# Substitutions in an antibody Fv against a putative nuclease

Target, a putative nuclease (SNase domain-containing protein): MAKAKPKETYVRNAKVNGVVDGDTVDLQVDLGCDISINMRCRLDGINAPEKNTDAGKTSKAWVEKTLPVGTAVVVQTVQDKQEKYGRYLATVFLPNTAKSINDQLIEQGLAKPYHGEART

Starting Fv: VH: QVQLVQSGAEMKKPGASVKVSCKASGYTLTSNALHWVRQAPGQGLEWMGWIPGNVDLTNYAQKFQDWVTMTRDTSINTAYMELRLRSDDTAVYYCARLVLLGKTYTLDDWGQGTLVTVSS VL: DIQMTQSPSFLSASVGDRVTITCRASQGIENELAWYQQKPGKAPKLLIYAADNLARGVPSRFGGSGSGTEFTLTISSLQPEDFATYYCQQSDTIPRTFGPGTKVEIK

The site spans target helix residues from Asp54 to Lys65 and from Gln104 to Gln108, plus the loop that follows. Initially, heavy-chain CDR-H2 lies against target Trp62, the heavy-chain backbone hydrogen-bonds to target Gln108, and light-chain Glu32 and Asp92 form salt bridges with target Lys112.

All structures and binding effects here are computed, with no experimental measurements. Numbering is sequential along each chain.

## Round 1: tyrosine in place of light-chain Glu32

For this variant, predicted binding shows a large loss relative to the parent sequence, meaning the best design so far. Glu32 rests against target Lys112 and pairs with its charge, which tyrosine cannot do. That may matter, but the variant has no reliable modelled placement to inspect. Glu32 stays.

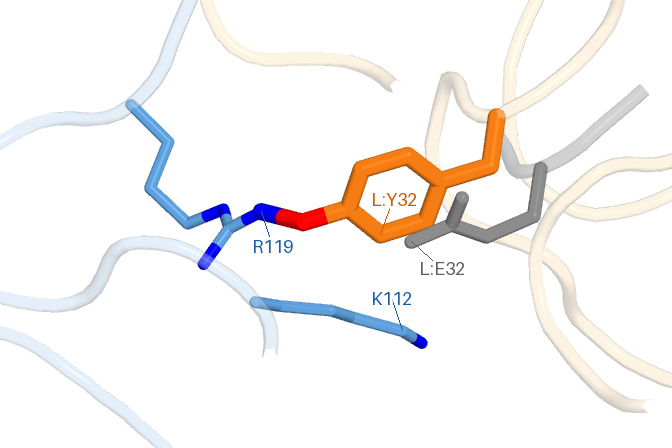
Tyrosine (orange) in place of light-chain Glu32 (gray), with target Lys112 and Arg119 (blue). The close-ups each come from a single predicted structure, whose polar contacts are dashed; the text counts only contacts that most of the models share.

## Round 2: alanine in place of heavy-chain Val55

This substitution boosts predicted affinity and is carried forward. Valine sits against target Trp62 and Lys65, whereas alanine only grazes Trp62. Heavy-chain Pro52 also loses its packing with target Trp62, and heavy-chain Leu57 with target Lys65, so the contacts do not explain the gain.

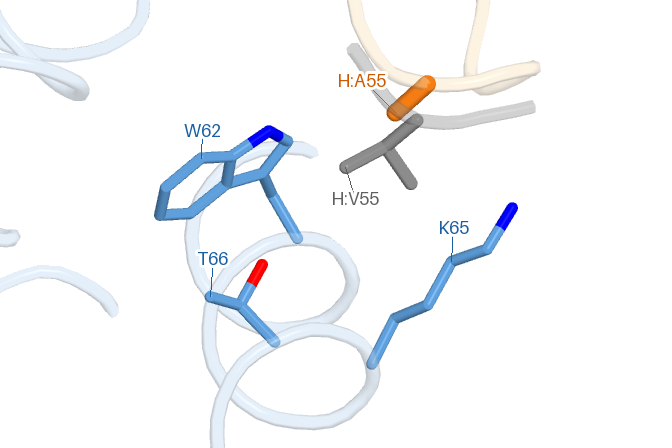
Alanine in place of heavy-chain Val55, with target Trp62, Lys65 and Thr66.

## Round 3: aspartate in place of heavy-chain Ser31, glycine in place of heavy-chain Lys103

With this pair, the Fv is predicted to rank far below the parent sequence, and neither is kept. Ser31 makes a backbone hydrogen bond to target Gln108, and Lys103 brushes target Pro113. The variant cannot be placed with confidence, leaving the cause open.

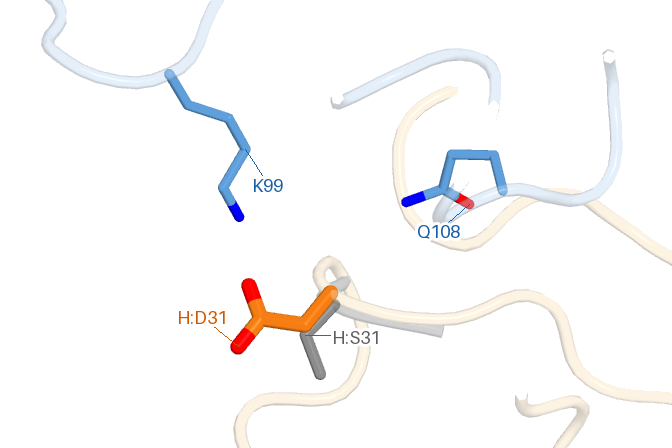
Aspartate in place of heavy-chain Ser31, with target Lys99 and Gln108.

## Round 4: substitutions at heavy-chain Ser31, Gly53, Leu57 and Leu98

This variant has alanine in place of Ser31, aspartate in place of Gly53, isoleucine in place of Leu57 and phenylalanine in place of Leu98. Against the parent sequence, it loses heavily on predicted affinity and is dropped.

In the parent, the Ser31 and Gly53 backbones bond to target Gln108, Leu57 covers target Ala61 and Trp62, and Leu98 skims target Gln108 and Gly109. No dependable complex emerges afterwards, and no single substitution can be blamed.

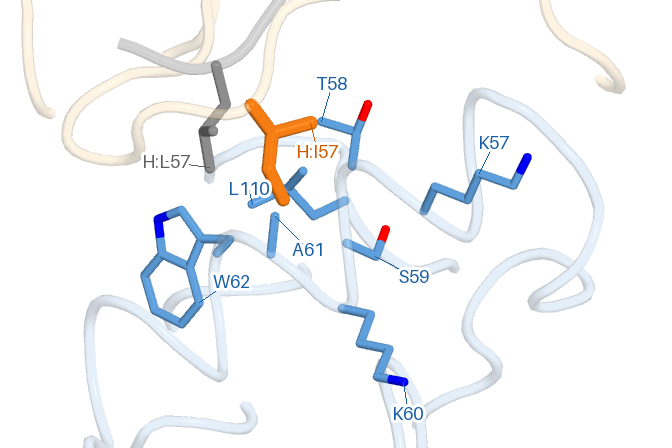
Isoleucine in place of heavy-chain Leu57, overlaid on the earlier design's pose, with target Thr58, Ala61 and Trp62.

## Round 5: phenylalanine in place of heavy-chain Pro52

The variant shows much poorer predicted binding, so proline stays. Pro52 nestles against target Leu110. A bulky aromatic ring may not fit there, or the loop may need proline's rigidity, but the modelled arrangement is too uncertain to tell.

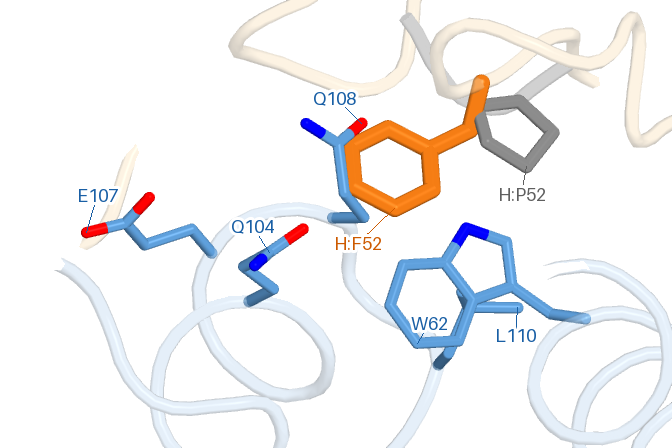
Phenylalanine in place of heavy-chain Pro52, overlaid on the earlier design's pose, with target Trp62, Gln108 and Leu110.

## Round 6: substitutions at heavy-chain Tyr105 and light-chain Glu32, Thr93 and Ile94

The heavy chain takes histidine in place of Tyr105. The light chain takes tyrosine in place of Glu32, aspartate in place of Thr93 and tyrosine in place of Ile94. Due to this set, the modelled interaction is reinforced, and all four enter the parent sequence.

Light-chain Tyr94 preserves the contact with target Ala55 and adds a hydrogen bond to the target Gly109 backbone, something isoleucine's side chain cannot offer. Light-chain Tyr32 lies along target Lys112 without the salt bridge, while position 93 makes no lasting contact either way. Heavy-chain His105 still meets target Gly109 and bonds to the target Ile106 backbone, but loses the bond to Ala111.

Elsewhere, heavy-chain Leu57 and Leu100 gain packing with target Lys65 and Ile106 respectively, and heavy-chain Asn59 loses a bond to the target Asp54 backbone. Tyr32 alone fares badly in round 1, so its effect apparently depends on context, and the credit belongs to the set.

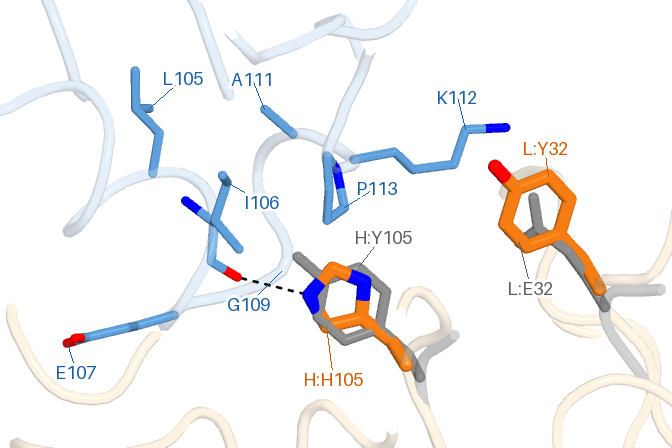
Histidine in place of heavy-chain Tyr105 and tyrosine in place of light-chain Glu32, with target Ile106, Gly109 and Lys112.

## Round 7: substitutions at heavy-chain Ser31, Gly53, Asn54 and Leu57

Here arginine goes in place of Ser31, tyrosine in place of Gly53, glycine in place of Asn54 and phenylalanine in place of Leu57. The computed result is a large loss of binding, and the parent sequence stands.

Arg31 loses the backbone bond to target Gln108 and just reaches Glu107. Gly54 gives up asparagine's hold on target Trp62 and Gln108. Phe57 keeps target Ala61 but trades Trp62 and Lys65 for Thr58. Although the Tyr53 backbone bonds to target Trp62 as well as Gln108, heavy-chain Thr30 and Ala33 lose their bonds to that glutamine. Disruption around Gln108 is a plausible cause.

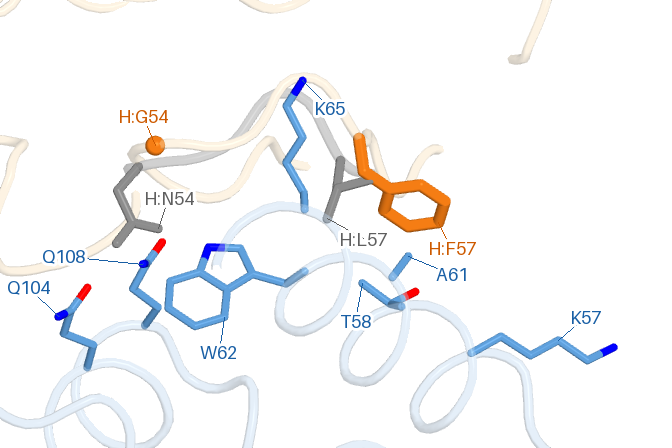
Phenylalanine in place of heavy-chain Leu57 and glycine in place of heavy-chain Asn54, with target Thr58, Ala61, Trp62 and Gln108.

## Round 8: tryptophan in place of heavy-chain Asn54, phenylalanine in place of heavy-chain His105

The pair severely compromises predicted affinity and is discarded. Asn54 hydrogen-bonds to target Trp62, and His105 to the target Ile106 backbone. Larger, more hydrophobic side chains probably forfeit these bonds, though there is no trustworthy bound structure to confirm it.

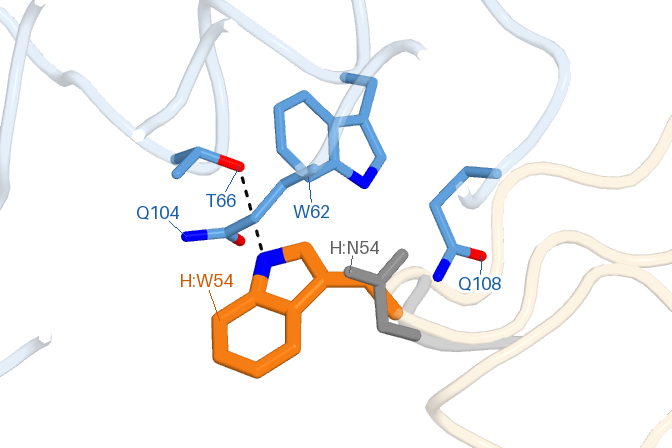
Tryptophan in place of heavy-chain Asn54, with target Trp62, Gln104 and Gln108.

## Round 9: serine in place of heavy-chain Ala33

With serine, the Fv is expected to bind about as well as the parent sequence, which is retained. The backbone bond to target Gln108 persists, and serine adds packing and a bond to that residue's backbone. The cost of stripping water from the hydroxyl may offset those additions.

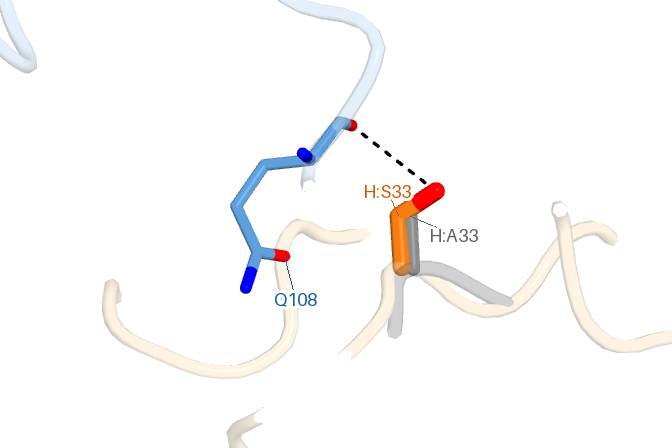
Serine in place of heavy-chain Ala33, with target Gln108.

## Round 10: isoleucine in place of heavy-chain Leu34, glycine in place of heavy-chain Lys103

This variant wins on predicted affinity and becomes the parent sequence. Position 34 has no consistent target contact before or after. Gly103 brushes target Pro113, as lysine does, and now Arg119 too, while heavy-chain Trp50 gains packing with target Gln108.

Removing a positive charge near that arginine could help. However, Gly103 is also in the unsuccessful pair of round 3, and neither substitution is isolated here.

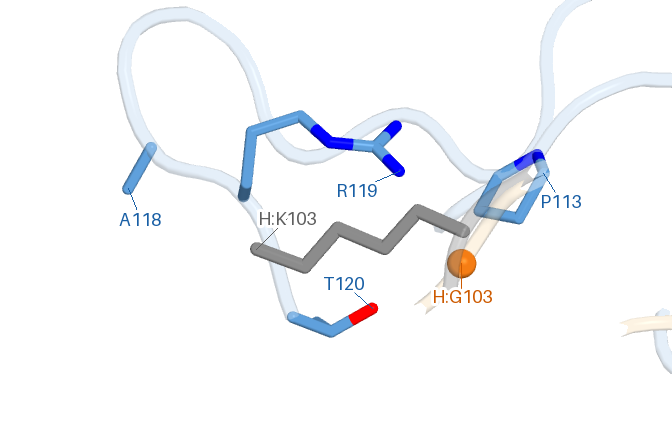
Glycine in place of heavy-chain Lys103, with target Pro113 and Arg119.

## Round 11: phenylalanine in place of heavy-chain Gly53

The variant shows far poorer computed binding, so glycine remains. Phe53 keeps the backbone bond to target Gln108 and adds one to Trp62. However, heavy-chain Asn54 loses its bond and packing with target Trp62, and heavy-chain Ser31 loses its bond to target Gln108. The added bulk seems to unsettle its neighbours.

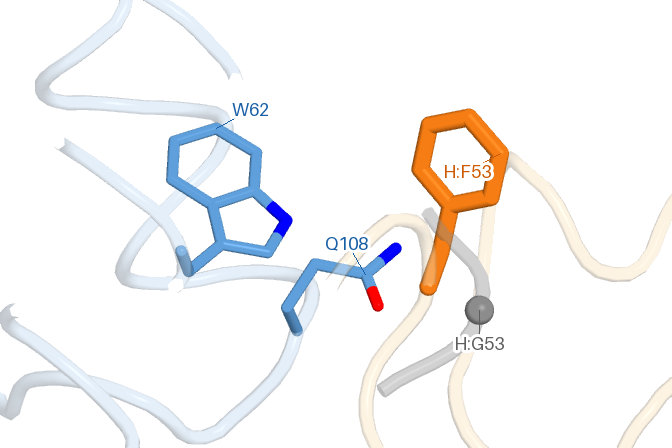
Phenylalanine in place of heavy-chain Gly53, with the old binder overlaid on the new pose beside target Trp62 and Gln108.

## Round 12: aspartate in place of heavy-chain Ser31

The predicted interaction is essentially undisturbed, and Ser31 stays. Both residues bond to target Gln108 through their backbone, which probably explains the tolerance. Asp31 with Gly103 fares very poorly in round 3, so the surrounding sequence appears to matter again.

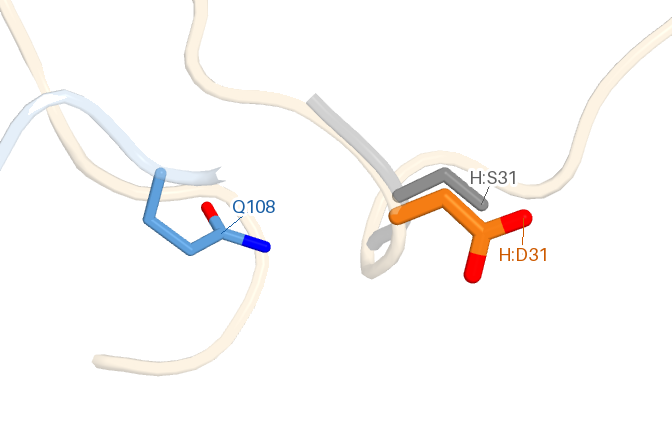
Aspartate in place of heavy-chain Ser31, with target Gln108.

## Round 13: substitutions at heavy-chain Asn54 and Leu100 and light-chain Asn31 and Tyr32

The heavy chain gets glycine in place of Asn54 and glutamate in place of Leu100. The light chain gets phenylalanine in place of Asn31 and valine in place of Tyr32. The result is a steep loss in predicted binding, and none is kept.

Heavy-chain Gly54 only skims target Trp62 and Lys65, without asparagine's hydrogen bond, and heavy-chain Leu57 slips off both. Heavy-chain Glu100 keeps target Ile106 but loses Pro113. Light-chain Val32 no longer holds target Lys112, and position 31 stays uninvolved. Any of these losses could contribute.

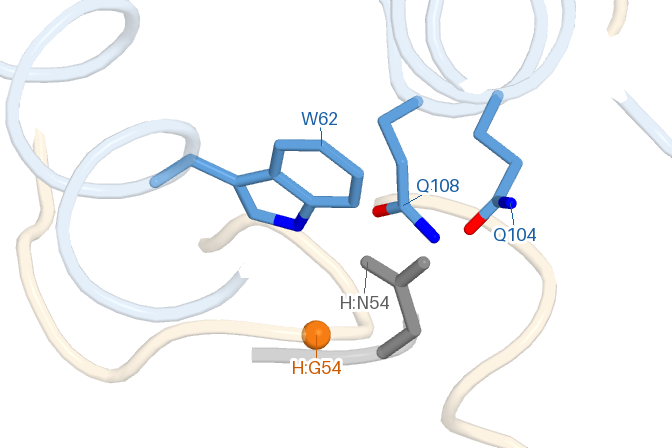
Glycine in place of heavy-chain Asn54, with target Trp62, Gln104 and Gln108.

## Round 14: phenylalanine in place of heavy-chain Leu57

This substitution compromises predicted affinity and is not adopted. Both side chains lie against target Ala61, Trp62 and Lys65, so the contacts offer no explanation. Leucine may simply fit the helix surface better than a flat ring.

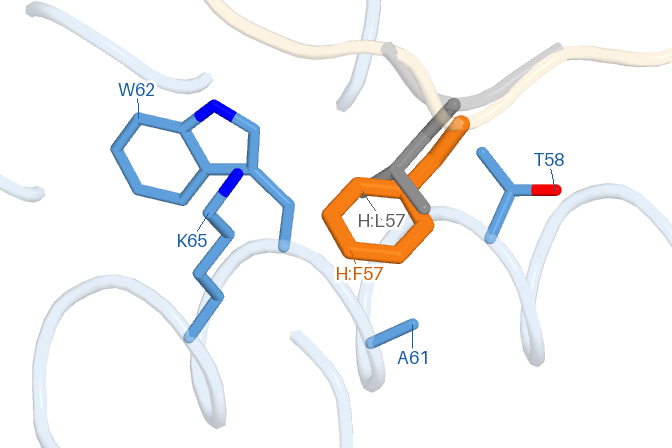
Phenylalanine in place of heavy-chain Leu57, with target Ala61, Trp62 and Lys65.

## What this target wants from a binder

The best design comes from round 10 and is predicted to bind far better than the start. It carries heavy-chain Ile34, Ala55, Gly103 and His105, with light-chain Tyr32, Asp93 and Tyr94.

Final Fv: VH: QVQLVQSGAEMKKPGASVKVSCKASGYTLTSNAIHWVRQAPGQGLEWMGWIPGNADLTNYAQKFQDWVTMTRDTSINTAYMELRLRSDDTAVYYCARLVLLGGTHTLDDWGQGTLVTVSS VL: DIQMTQSPSFLSASVGDRVTITCRASQGIENYLAWYQQKPGKAPKLLIYAADNLARGVPSRFGGSGSGTEFTLTISSLQPEDFATYYCQQSDDYPRTFGPGTKVEIK

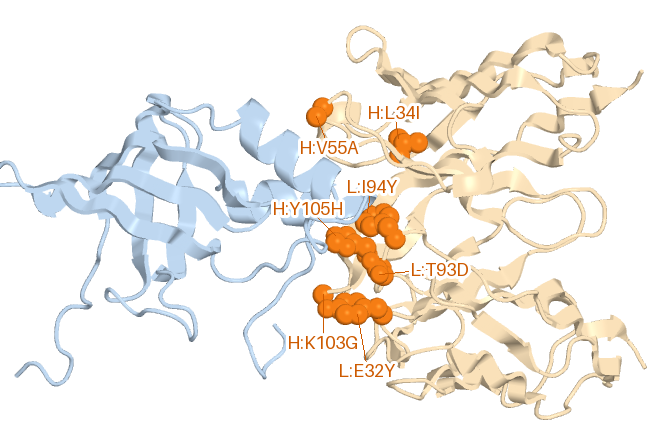
The final complex, with the target pale blue, the binder pale orange and side chains that differ from the start as orange spheres.

The predictions favor surrounding target Gln108 with backbone hydrogen bonds from heavy-chain Thr30, Ser31 and Gly53, backed by the ring of heavy-chain Trp50. Around target Trp62, they favor a compact heavy-chain loop: proline at 52, glycine at 53, hydrogen-bonding asparagine at 54, small alanine at 55 and aliphatic leucine at 57. Heavy-chain Asn59 adds polar contacts with target Asp54 and Thr58.

Further along, the favored design sets hydrophobic heavy-chain Leu100 against target Ile106 and Pro113. Polar rings at heavy-chain 105 and light-chain 94 bond to the target backbone, and light-chain Tyr32 and acidic Asp92 hold target Lys112. Several of these choices are supported only in combination.

The predictions argue against bulky aromatics at heavy-chain 52, 53 and 57, against combinations that remove heavy-chain Asn54, and against introducing light-chain Tyr32 on its own.